Interviewer: The starting design is a 65-residue minibinder against a FadR/GntR family transcriptional regulator from Pseudomonas, possibly just one domain of it.

Target: MDTRVGWTLLEAAGGKHRFVRSLQKRVECLRARDRRVLRDYLEVRFSLEIQAARLAASRRTLADIRGLWFALARRGEYRHDEDLVSFVDRDQAVHEAVAAASHNEELWSVYRWLSRSFHRPYLSIFADDELREPGLTAHAKVIEAITYGDEVAAVRAVQALFVPLLEKITLLSGNGSVRAFDYQDH

Starting design: MSEESKVFLLAKFFAFLGGSDEISEEDVDEFMKRLKRYMPDELSDEDFDEIYSSLQKIVPDLKRR

The predicted pose of the binder on its target:
């Protein structure tokens, strides 16, 4: 039973330049597809979080503000050698607190479903060395705007949080496309 | 001060308010007094000024109780 045929072929072939390059292209296509799924997810999430932050700025209570700052403090800065899943859970808690502070039950329900459905792709933001998570300051700007009750500032802060990441993923997804080259090789 | 330290202290302020429905200048002054009393060696005068300024920026229309 061949348990490592793909890896073995890559290493043992040695001199099969065309086969090795074809396999590498297929791996790159799979990574590009994963990044396109992440991009599509983040585009939907971005729209929901814009509206969530806008509504939170006008509807938040002091209890919401306390919860937002508590979640933000628990999130902290991402550190390379900490447990990734634990940090991502703390990061997601900030975004969920914003959605809850919107006091729109349907928006919160849709957001929760979306977040759970795409948890694994979301982890890849923090694991992909070509992507940069937005950082604590970018998240703090959202919470500050909501705390003050400024809808416009809240929307702008969410844009600053998402747009650079989306631009980078879009570039990497397009650069990962090798459809024409792959057809020629096959 | 670091962003992480600032966020932590701001979170402590909102926890300090407890069940209050309002935020007043007296709340800010009392919190700042507690910070100076309990963390005098950990925060510089500039750090205290930064926290106070941050509270003024994010809390609309501070009022006396």
């Amino acid at each position: 039973m061949d348990t490592r045929v793909g890896w073995t072929l890559l290493e043992a072939a040695g001199g099969k330049h065309r086969f090795v390059r074809s396999l590498q292209k297929r791996v790159e296509c799979l990574r590009a597809r994963d990044r396109r799924v992440l991009r599509d997810y983040l585009e939907v999430r971005f729209s929901l979080e814009i509206q969530a932050a806008r509504l939170a700025a006008s509807r938040r209570t002091l209890a919401d503000i306390r919860g937002l700052w508590f979640a933000l403090a628990r999130r902290g800065e991402y550190r390379h050698d900490e447990d990734l899943v634990s940090f991502v859970d703390r990061d997601q808690a900030v975004h969920e607190a914003v959605a809850a502070a919107s006091h729109n039950e349907e928006l919160w329900s849709v957001y929760r479903w979306l977040s759970r459905s795409f948890h694994r792709p979301y982890l890849s933001i923090f694991a992909d060395d070509e992507l940069r998570e937005p950082g604590l300051t970018a998240h703090a700007k959202v919470i500050e705007a909501i705390t003050y009750g400024d809808e416009v500032a809240a929307v702008r802060a969410v844009q600053a949080l998402f747009v650079p990441l989306l631009e980078k993923i879009t570039l990497l997804s397009g650069n990962g496309s090798v459809r024409a080259f792959d057809y020629q090789d096959h | 001060m670091s962003e992480e330290s600032k966020v932590f202290l701001l979170a402590k302020f909102f926890a300090f308010l407890g069940g209050s429905d309002e935020i007043s200048e007296e709340d800010v002054d009392e919190f700042m007094k507690r910070l100076k009393r309990y963390m005098p060696d950990e925060l510089s005068d500039e750090d205290f000024d930064e926290i106070y300024s941050s509270l003024q920026k994010i809390v609309p229309d501070l009022k006396r109780r």

How does it sit?

Designer: The binder's first helix lays V7, L10, A11 and F14 around target W69, with E3 and E4 near target L136. Its third helix reaches target T147 and Y148. All structures here are computer models, and all binding effects are predicted from them rather than measured. Each variant is compared with the template, the best design so far.

Interviewer: Take F14L+E30A. Binder F14 rests against target I65, R66, W69 and T147, while E30 has no steady partner. How does the predicted favourability of binding change?

Designer: It drops sharply, and no reliable pose emerges. Losing the broad aromatic ring is a plausible cause, though the two mutations aren't separated.

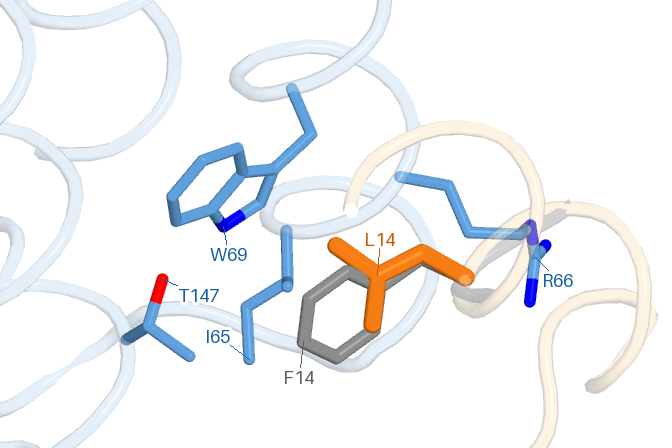
F14L on the template's pose near target I65, R66, W69 and T147, with the old side chain gray, the new one orange and target residues blue. Only one of the repeated predictions is pictured each time, with dashes for its possible hydrogen bonds; the discussion ignores those that don't recur across predictions.

Interviewer: In the third helix, K57 grazes target Y148, and I58 lies against target W69, E144 and T147. With K57V+I58V as the only difference, would binding stay the same?

Designer: No, it is predicted to weaken. Both valines touch target E144, and V58 keeps T147 but misses W69. Shorter reach may matter, as may valine's poor fit in helices.

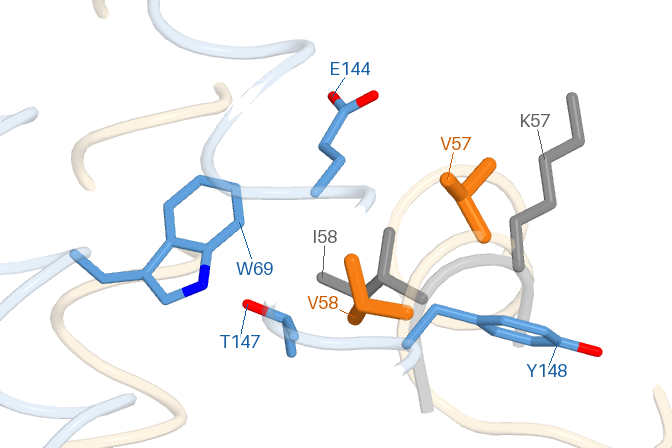
K57V+I58V with target W69, E144, T147 and Y148.

Interviewer: F14L+D61A+R65Q changes that same phenylalanine and two binder residues without steady contacts. Is it correct that it outperforms the template?

Designer: No, it is predicted to underperform badly. L14 keeps target I65, R66 and W69 and hydrogen-bonds to R66 through its backbone, but loses T147. A61 meets target Y148, Q65 makes only glancing contact, and binder I58 leaves W69. F14L is shared by two steep declines, suggesting leucine fills this site poorly.

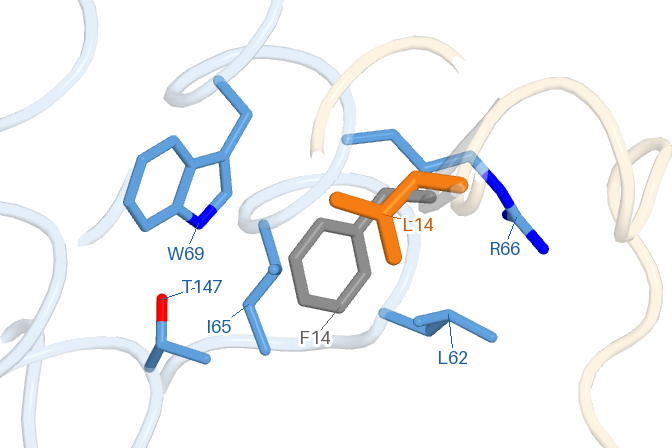
F14L with target L62, I65, R66, W69 and T147.

Interviewer: In the binder's loop, G18's backbone hydrogen-bonds to target R66, which G19 brushes. Should I expect a boost from G18L+G19A+I58S, which also replaces the isoleucine on target W69, E144 and T147?

Designer: No, expect a steep decline, with no dependable pose. The loop may need glycine's flexibility, and serine gives up nonpolar surface. Either could contribute.

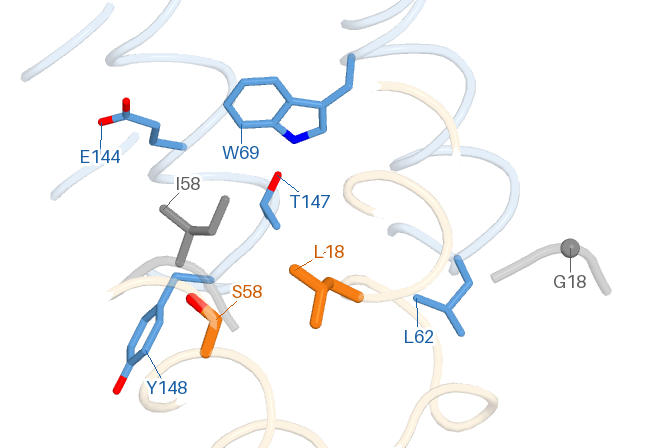
G18L and I58S on the template's pose, with target L62, W69, E144, T147 and Y148.

Interviewer: Binder E3 touches target L136 and T137, close to the likewise negative E144. Binder D61 and L62 lack steady contacts. How does E3V+D61A+L62M affect binding?

Designer: Predicted favourability goes up, making this the template. V3 sits on target L136, A61 meets Y148 and hydrogen-bonds to R60 through its backbone, and M62 reaches target L62 and I65. Binder K6 gains a salt bridge to target E144, although a few contacts go, including binder I58's with W69. Less charge repulsion and new nonpolar packing could both help; the credit belongs to the set.

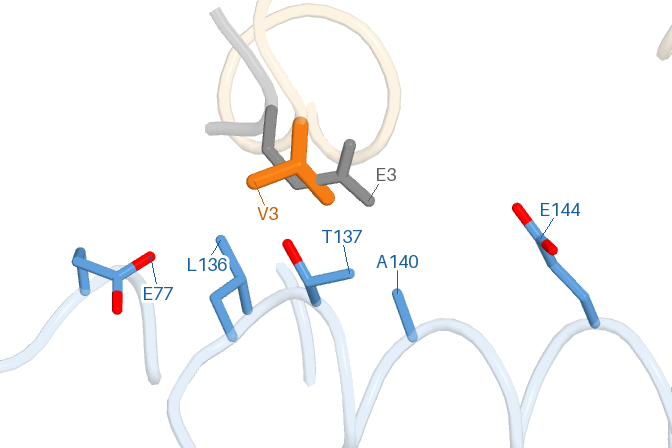
E3V with target E77, L136, T137, A140 and E144.

Interviewer: Binder L10 leans on target W69, and loop residue D21 skims target L62. Would L10Y+D21E leave binding unchanged?

Designer: Yes, it is predicted to stay about the same, so the template stands. Y10 keeps W69 and hydrogen-bonds to target Y148, E21 remains peripheral, and binder E4 loses its packing on target E77. An added hydrogen bond need not pay, since it replaces bonds to water.

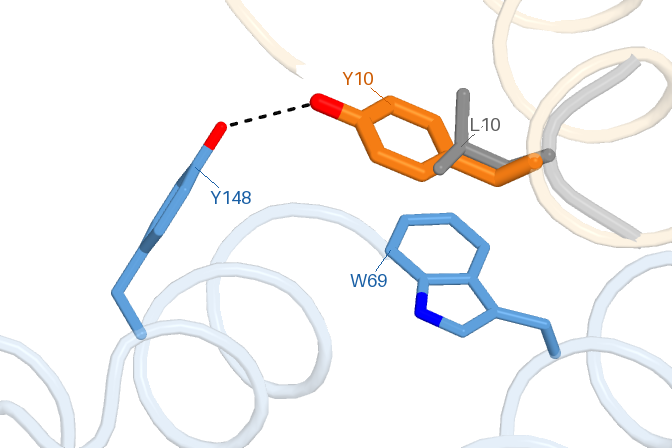
L10Y with target W69 and Y148.

Interviewer: Binder V7 nestles among target W69, L72, A73 and L136, while L17 just brushes target L62. Does V7T+L17I outperform the template?

Designer: No, it underperforms in the predictions. T7 loses L136, I17 remains marginal, and binder K6 loses its salt bridge. Threonine resembles valine in shape, but its hydroxyl probably suits this greasy patch poorly.

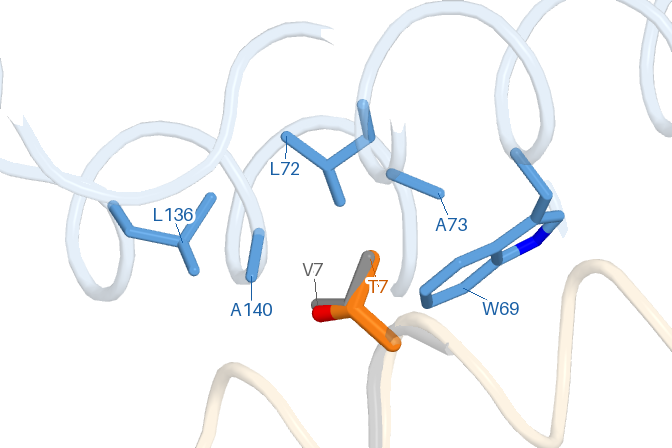
V7T with target W69, L72, A73, L136 and A140.

Interviewer: Binder S20 and D21 skim target L62, and binder M62 rests on target L62 and I65. Is a boost likely from S20V+D21I+M62Y?

Designer: No, expect a large decline, with no trustworthy pose. Tyrosine may be too rigid to replace methionine, or the branched residues may distort the loop.

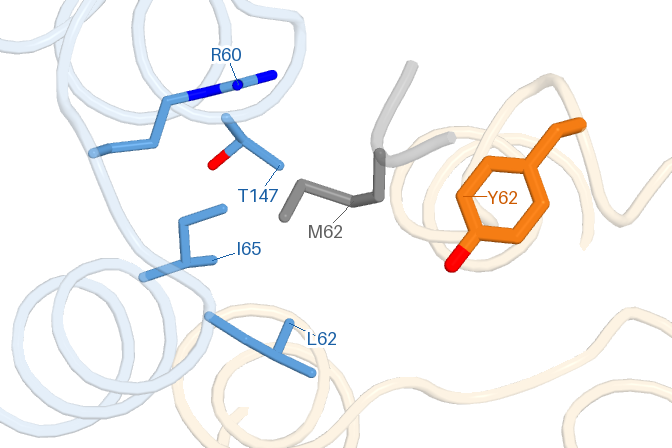
M62Y on the template's pose, with target R60, L62, I65 and T147.

Interviewer: Binder V3 touches target L136, A11 touches W69, and A61 contacts R60 and Y148. What does V3Q+A11F+A61L do to binding?

Designer: Predicted favourability falls a long way. Q3 adds target T137, and F11 spreads over W69, F70 and A73. L61 keeps Y148, but the bond to R60 and binder K6's salt bridge disappear. The bulkier side chains may disturb the fit despite touching more.

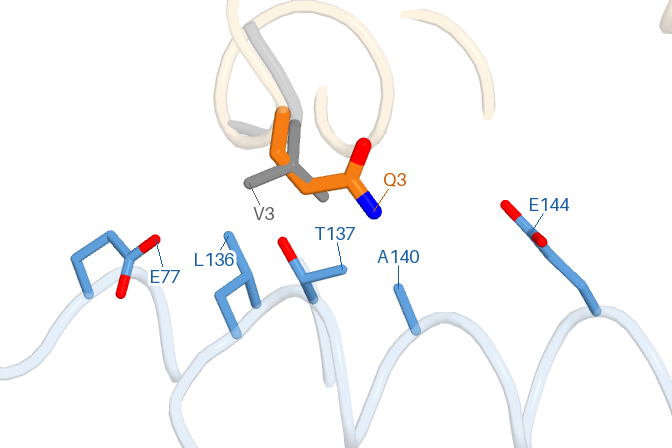
V3Q with target E77, L136, T137, A140 and E144.

Interviewer: Binder L10 and A11 both meet target W69, and K57 lies on target Y148. Would binding hold steady with L10D+A11L+K57M?

Designer: No, it is predicted to fall steeply, and the pose is uncertain. Aspartate would put a charge against the tryptophan, a likely cost, while L11 may add crowding.

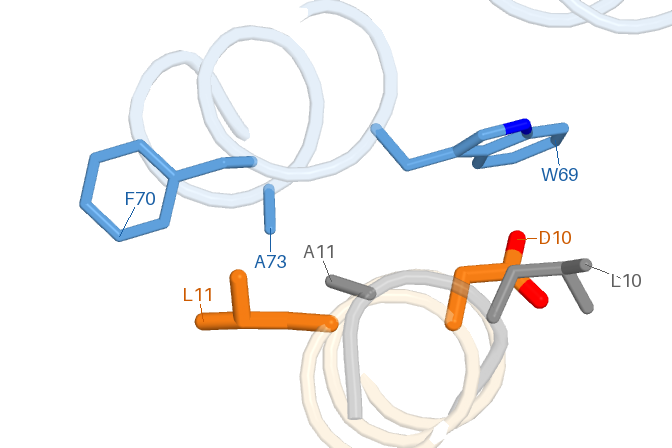
L10D and A11L on the template's pose, with target W69, F70 and A73.

Interviewer: L10F+G18S changes the leucine on target W69 and the glycine bonded to target R66. Does it beat the template?

Designer: No, predicted performance is on par, and the template stays. F10 keeps W69, while S18 only grazes R66. Position 10 seems to accept aromatic rings, and that backbone bond may be dispensable.

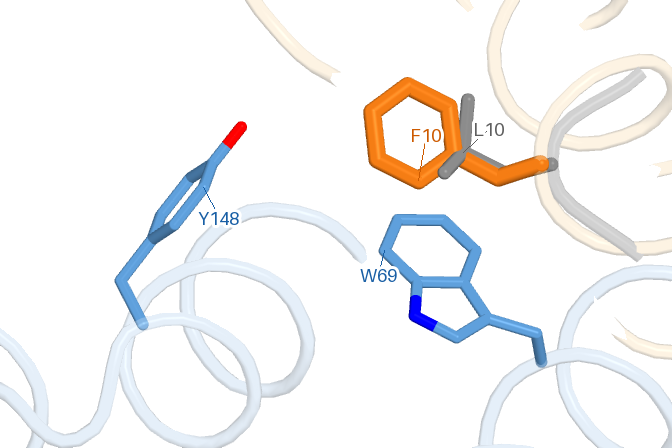
L10F with target W69 and Y148.

Interviewer: Binder E4 touches target L136 and hydrogen-bonds to target E77's backbone, A11 meets W69, and E22 skims target L62. Should E4F+A11M+E22R boost binding?

Designer: No, expect a decline. F4 touches target G76 and L136 but cannot make that hydrogen bond, M11 extends to F70 and A73, and R22 stays peripheral. Binder A61 also loses its bond to target R60. Lost polar contacts or crowding could be responsible.

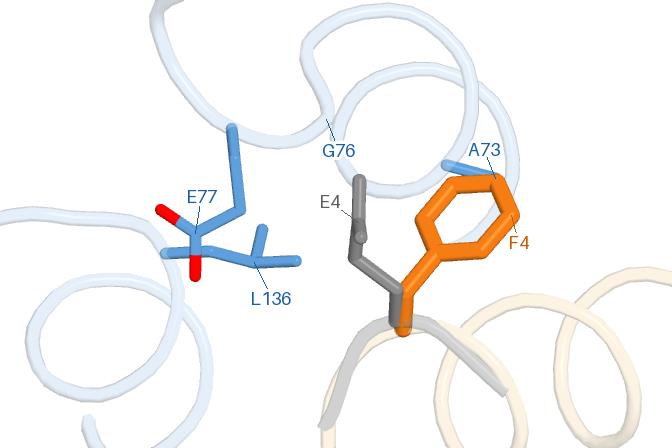
E4F with target A73, G76, E77 and L136.

Interviewer: And A11F+E22R, replacing the alanine on target W69 and that peripheral glutamate? How is binding affected?

Designer: It becomes less favourable in the model. F11 covers target W69, F70 and A73, and R22 still hardly touches target L62. Every enlargement at position 11 has accompanied a decline, suggesting limited room, though the charge reversal could also matter.

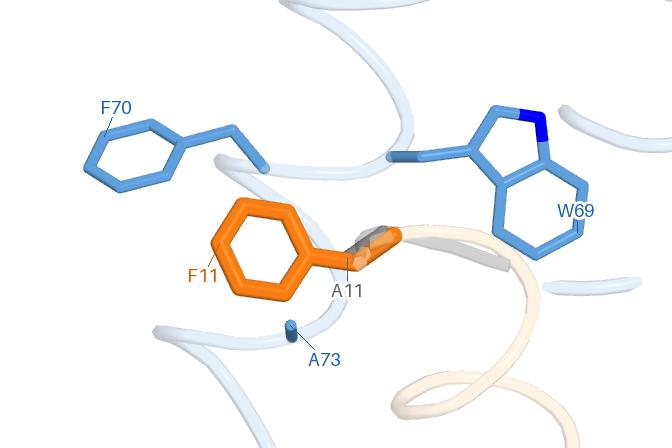
A11F with target W69, F70 and A73.

Interviewer: Binder F14 now contacts target L62, I65, R66 and W69, and G19 brushes R66. Would F14I+G19Y leave binding the same?

Designer: No, a large decrease is predicted, without a credible pose. Like leucine, isoleucine may not replace the ring's flat surface, and tyrosine could strain the loop.

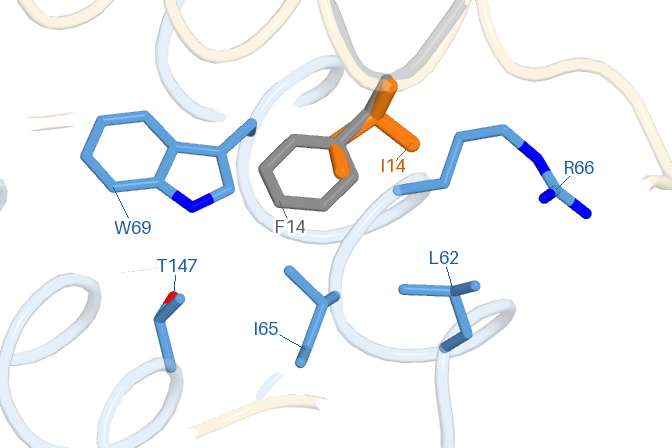
F14I on the template's pose, with target L62, I65, R66, W69 and T147.

Interviewer: L10Y+F14E+M62Q changes that phenylalanine, the leucine on target W69, and the methionine on target L62 and I65. Does it outperform the template?

Designer: No, it is predicted to do far worse, and the binder shifts. E14 forms a salt bridge with target R66 but leaves W69, Y10 spans I65, W69 and T147, and Q62 has no steady partner. Binder V3 and E4 slip off target L136. L10Y seemed tolerated earlier, so the polar replacements at 14 and 62 are likelier causes.

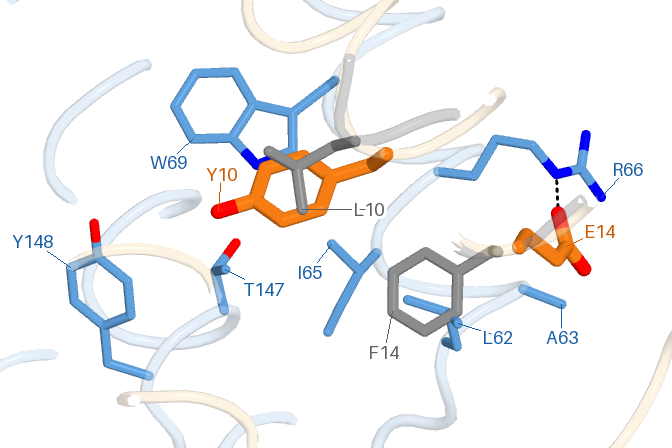
F14E and L10Y, with the old binder laid onto the new pose, near target L62, A63, I65, R66, W69, T147 and Y148.

Interviewer: Should I expect a boost from L10M+K57R, at the binder residues touching target W69 and Y148 respectively?

Designer: Yes, a boost is likely, and this becomes the template. Both keep their partners, while binder A15 gains target F70 and A11 leaves W69. Methionine may mould to the tryptophan, and arginine's flat end suits aromatic rings, but the contacts alone don't explain the gain.

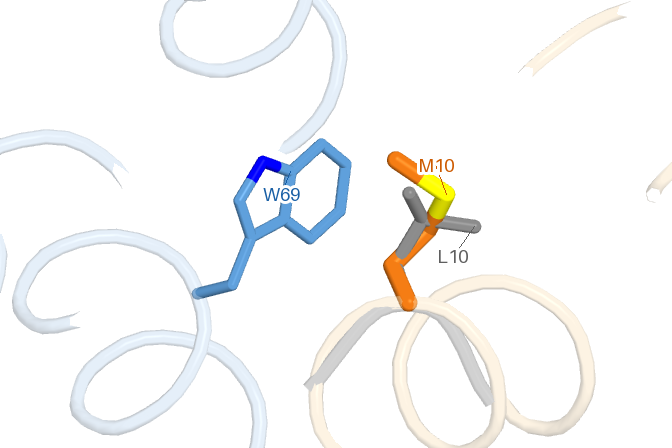
L10M with target W69.

Interviewer: Binder E4 now rests on target L136, M10 on W69 and R57 on Y148. How does E4M+M10L+R57T affect binding?

Designer: Predicted favourability goes down. M4 adds target A73 and G76, and L10 and T57 keep their partners. Binder A11 regains W69, but A15 loses F70 and S54 loses a backbone hydrogen bond with Y148. Giving up the M10 and R57 pairing may be the cost.

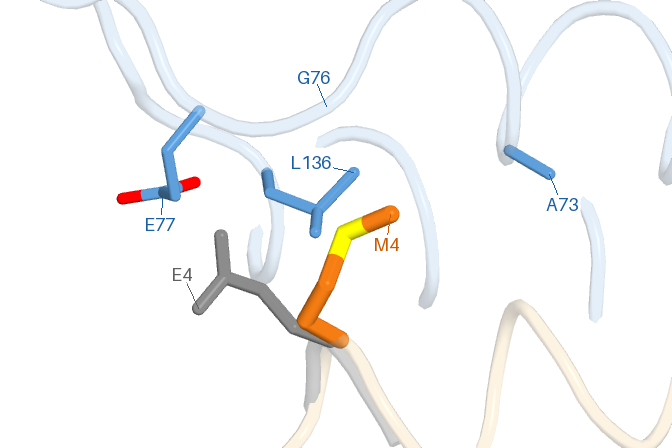
E4M with target A73, G76, E77 and L136.

Interviewer: Binder S54 makes that bond with target Y148, R57 lies against the same tyrosine, and I58 contacts both it and T147. Would S54V+R57L+I58N preserve binding?

Designer: No, it is predicted to weaken greatly. V54 has no steady contact, and L57 and N58 only graze the target. The third helix appears to lose its grip, which small gains by binder A11 and F14 don't offset.

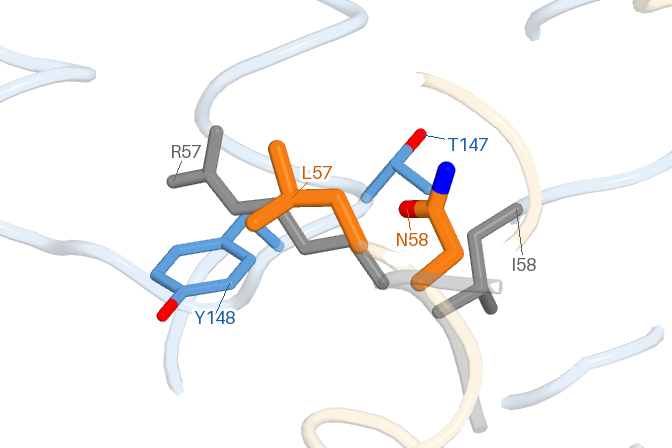
R57L and I58N with target T147 and Y148.

Interviewer: Which design comes out best overall?

Designer: The one carrying E3V+L10M+K57R+D61A+L62M. It is predicted to bind far better than the start, with a confidently modelled interface.

Final design: MSVESKVFLMAKFFAFLGGSDEISEEDVDEFMKRLKRYMPDELSDEDFDEIYSSLQRIVPAMKRR

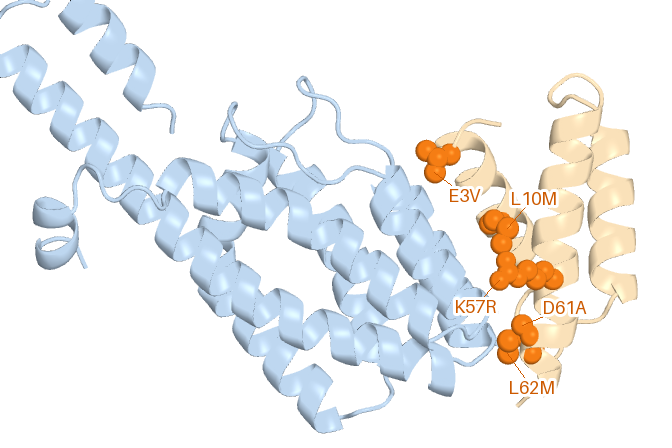
The final complex, with the target pale blue, the binder pale orange and side chains that differ from the start as orange spheres.

Interviewer: What does this target want from a binder?

Designer: The predictions favor nonpolar packing around target W69: valine at binder position 7, methionine at 10 and phenylalanine at 14, with small alanines at 11 and 15 facing target F70. Nearby, they favor valine at 3 and the original glutamate at 4 on target L136, with binder K6 pairing with target E144. In the third helix, S54, R57, I58 and A61 gather around target Y148, and M62 covers target L62 and I65.

They disfavor replacing binder F14, enlarging A11, making 7, 58 or 62 more polar, charging 10, or putting bulky residues at the loop glycines. Since the mutations all came in groups, these single-position preferences remain inferences.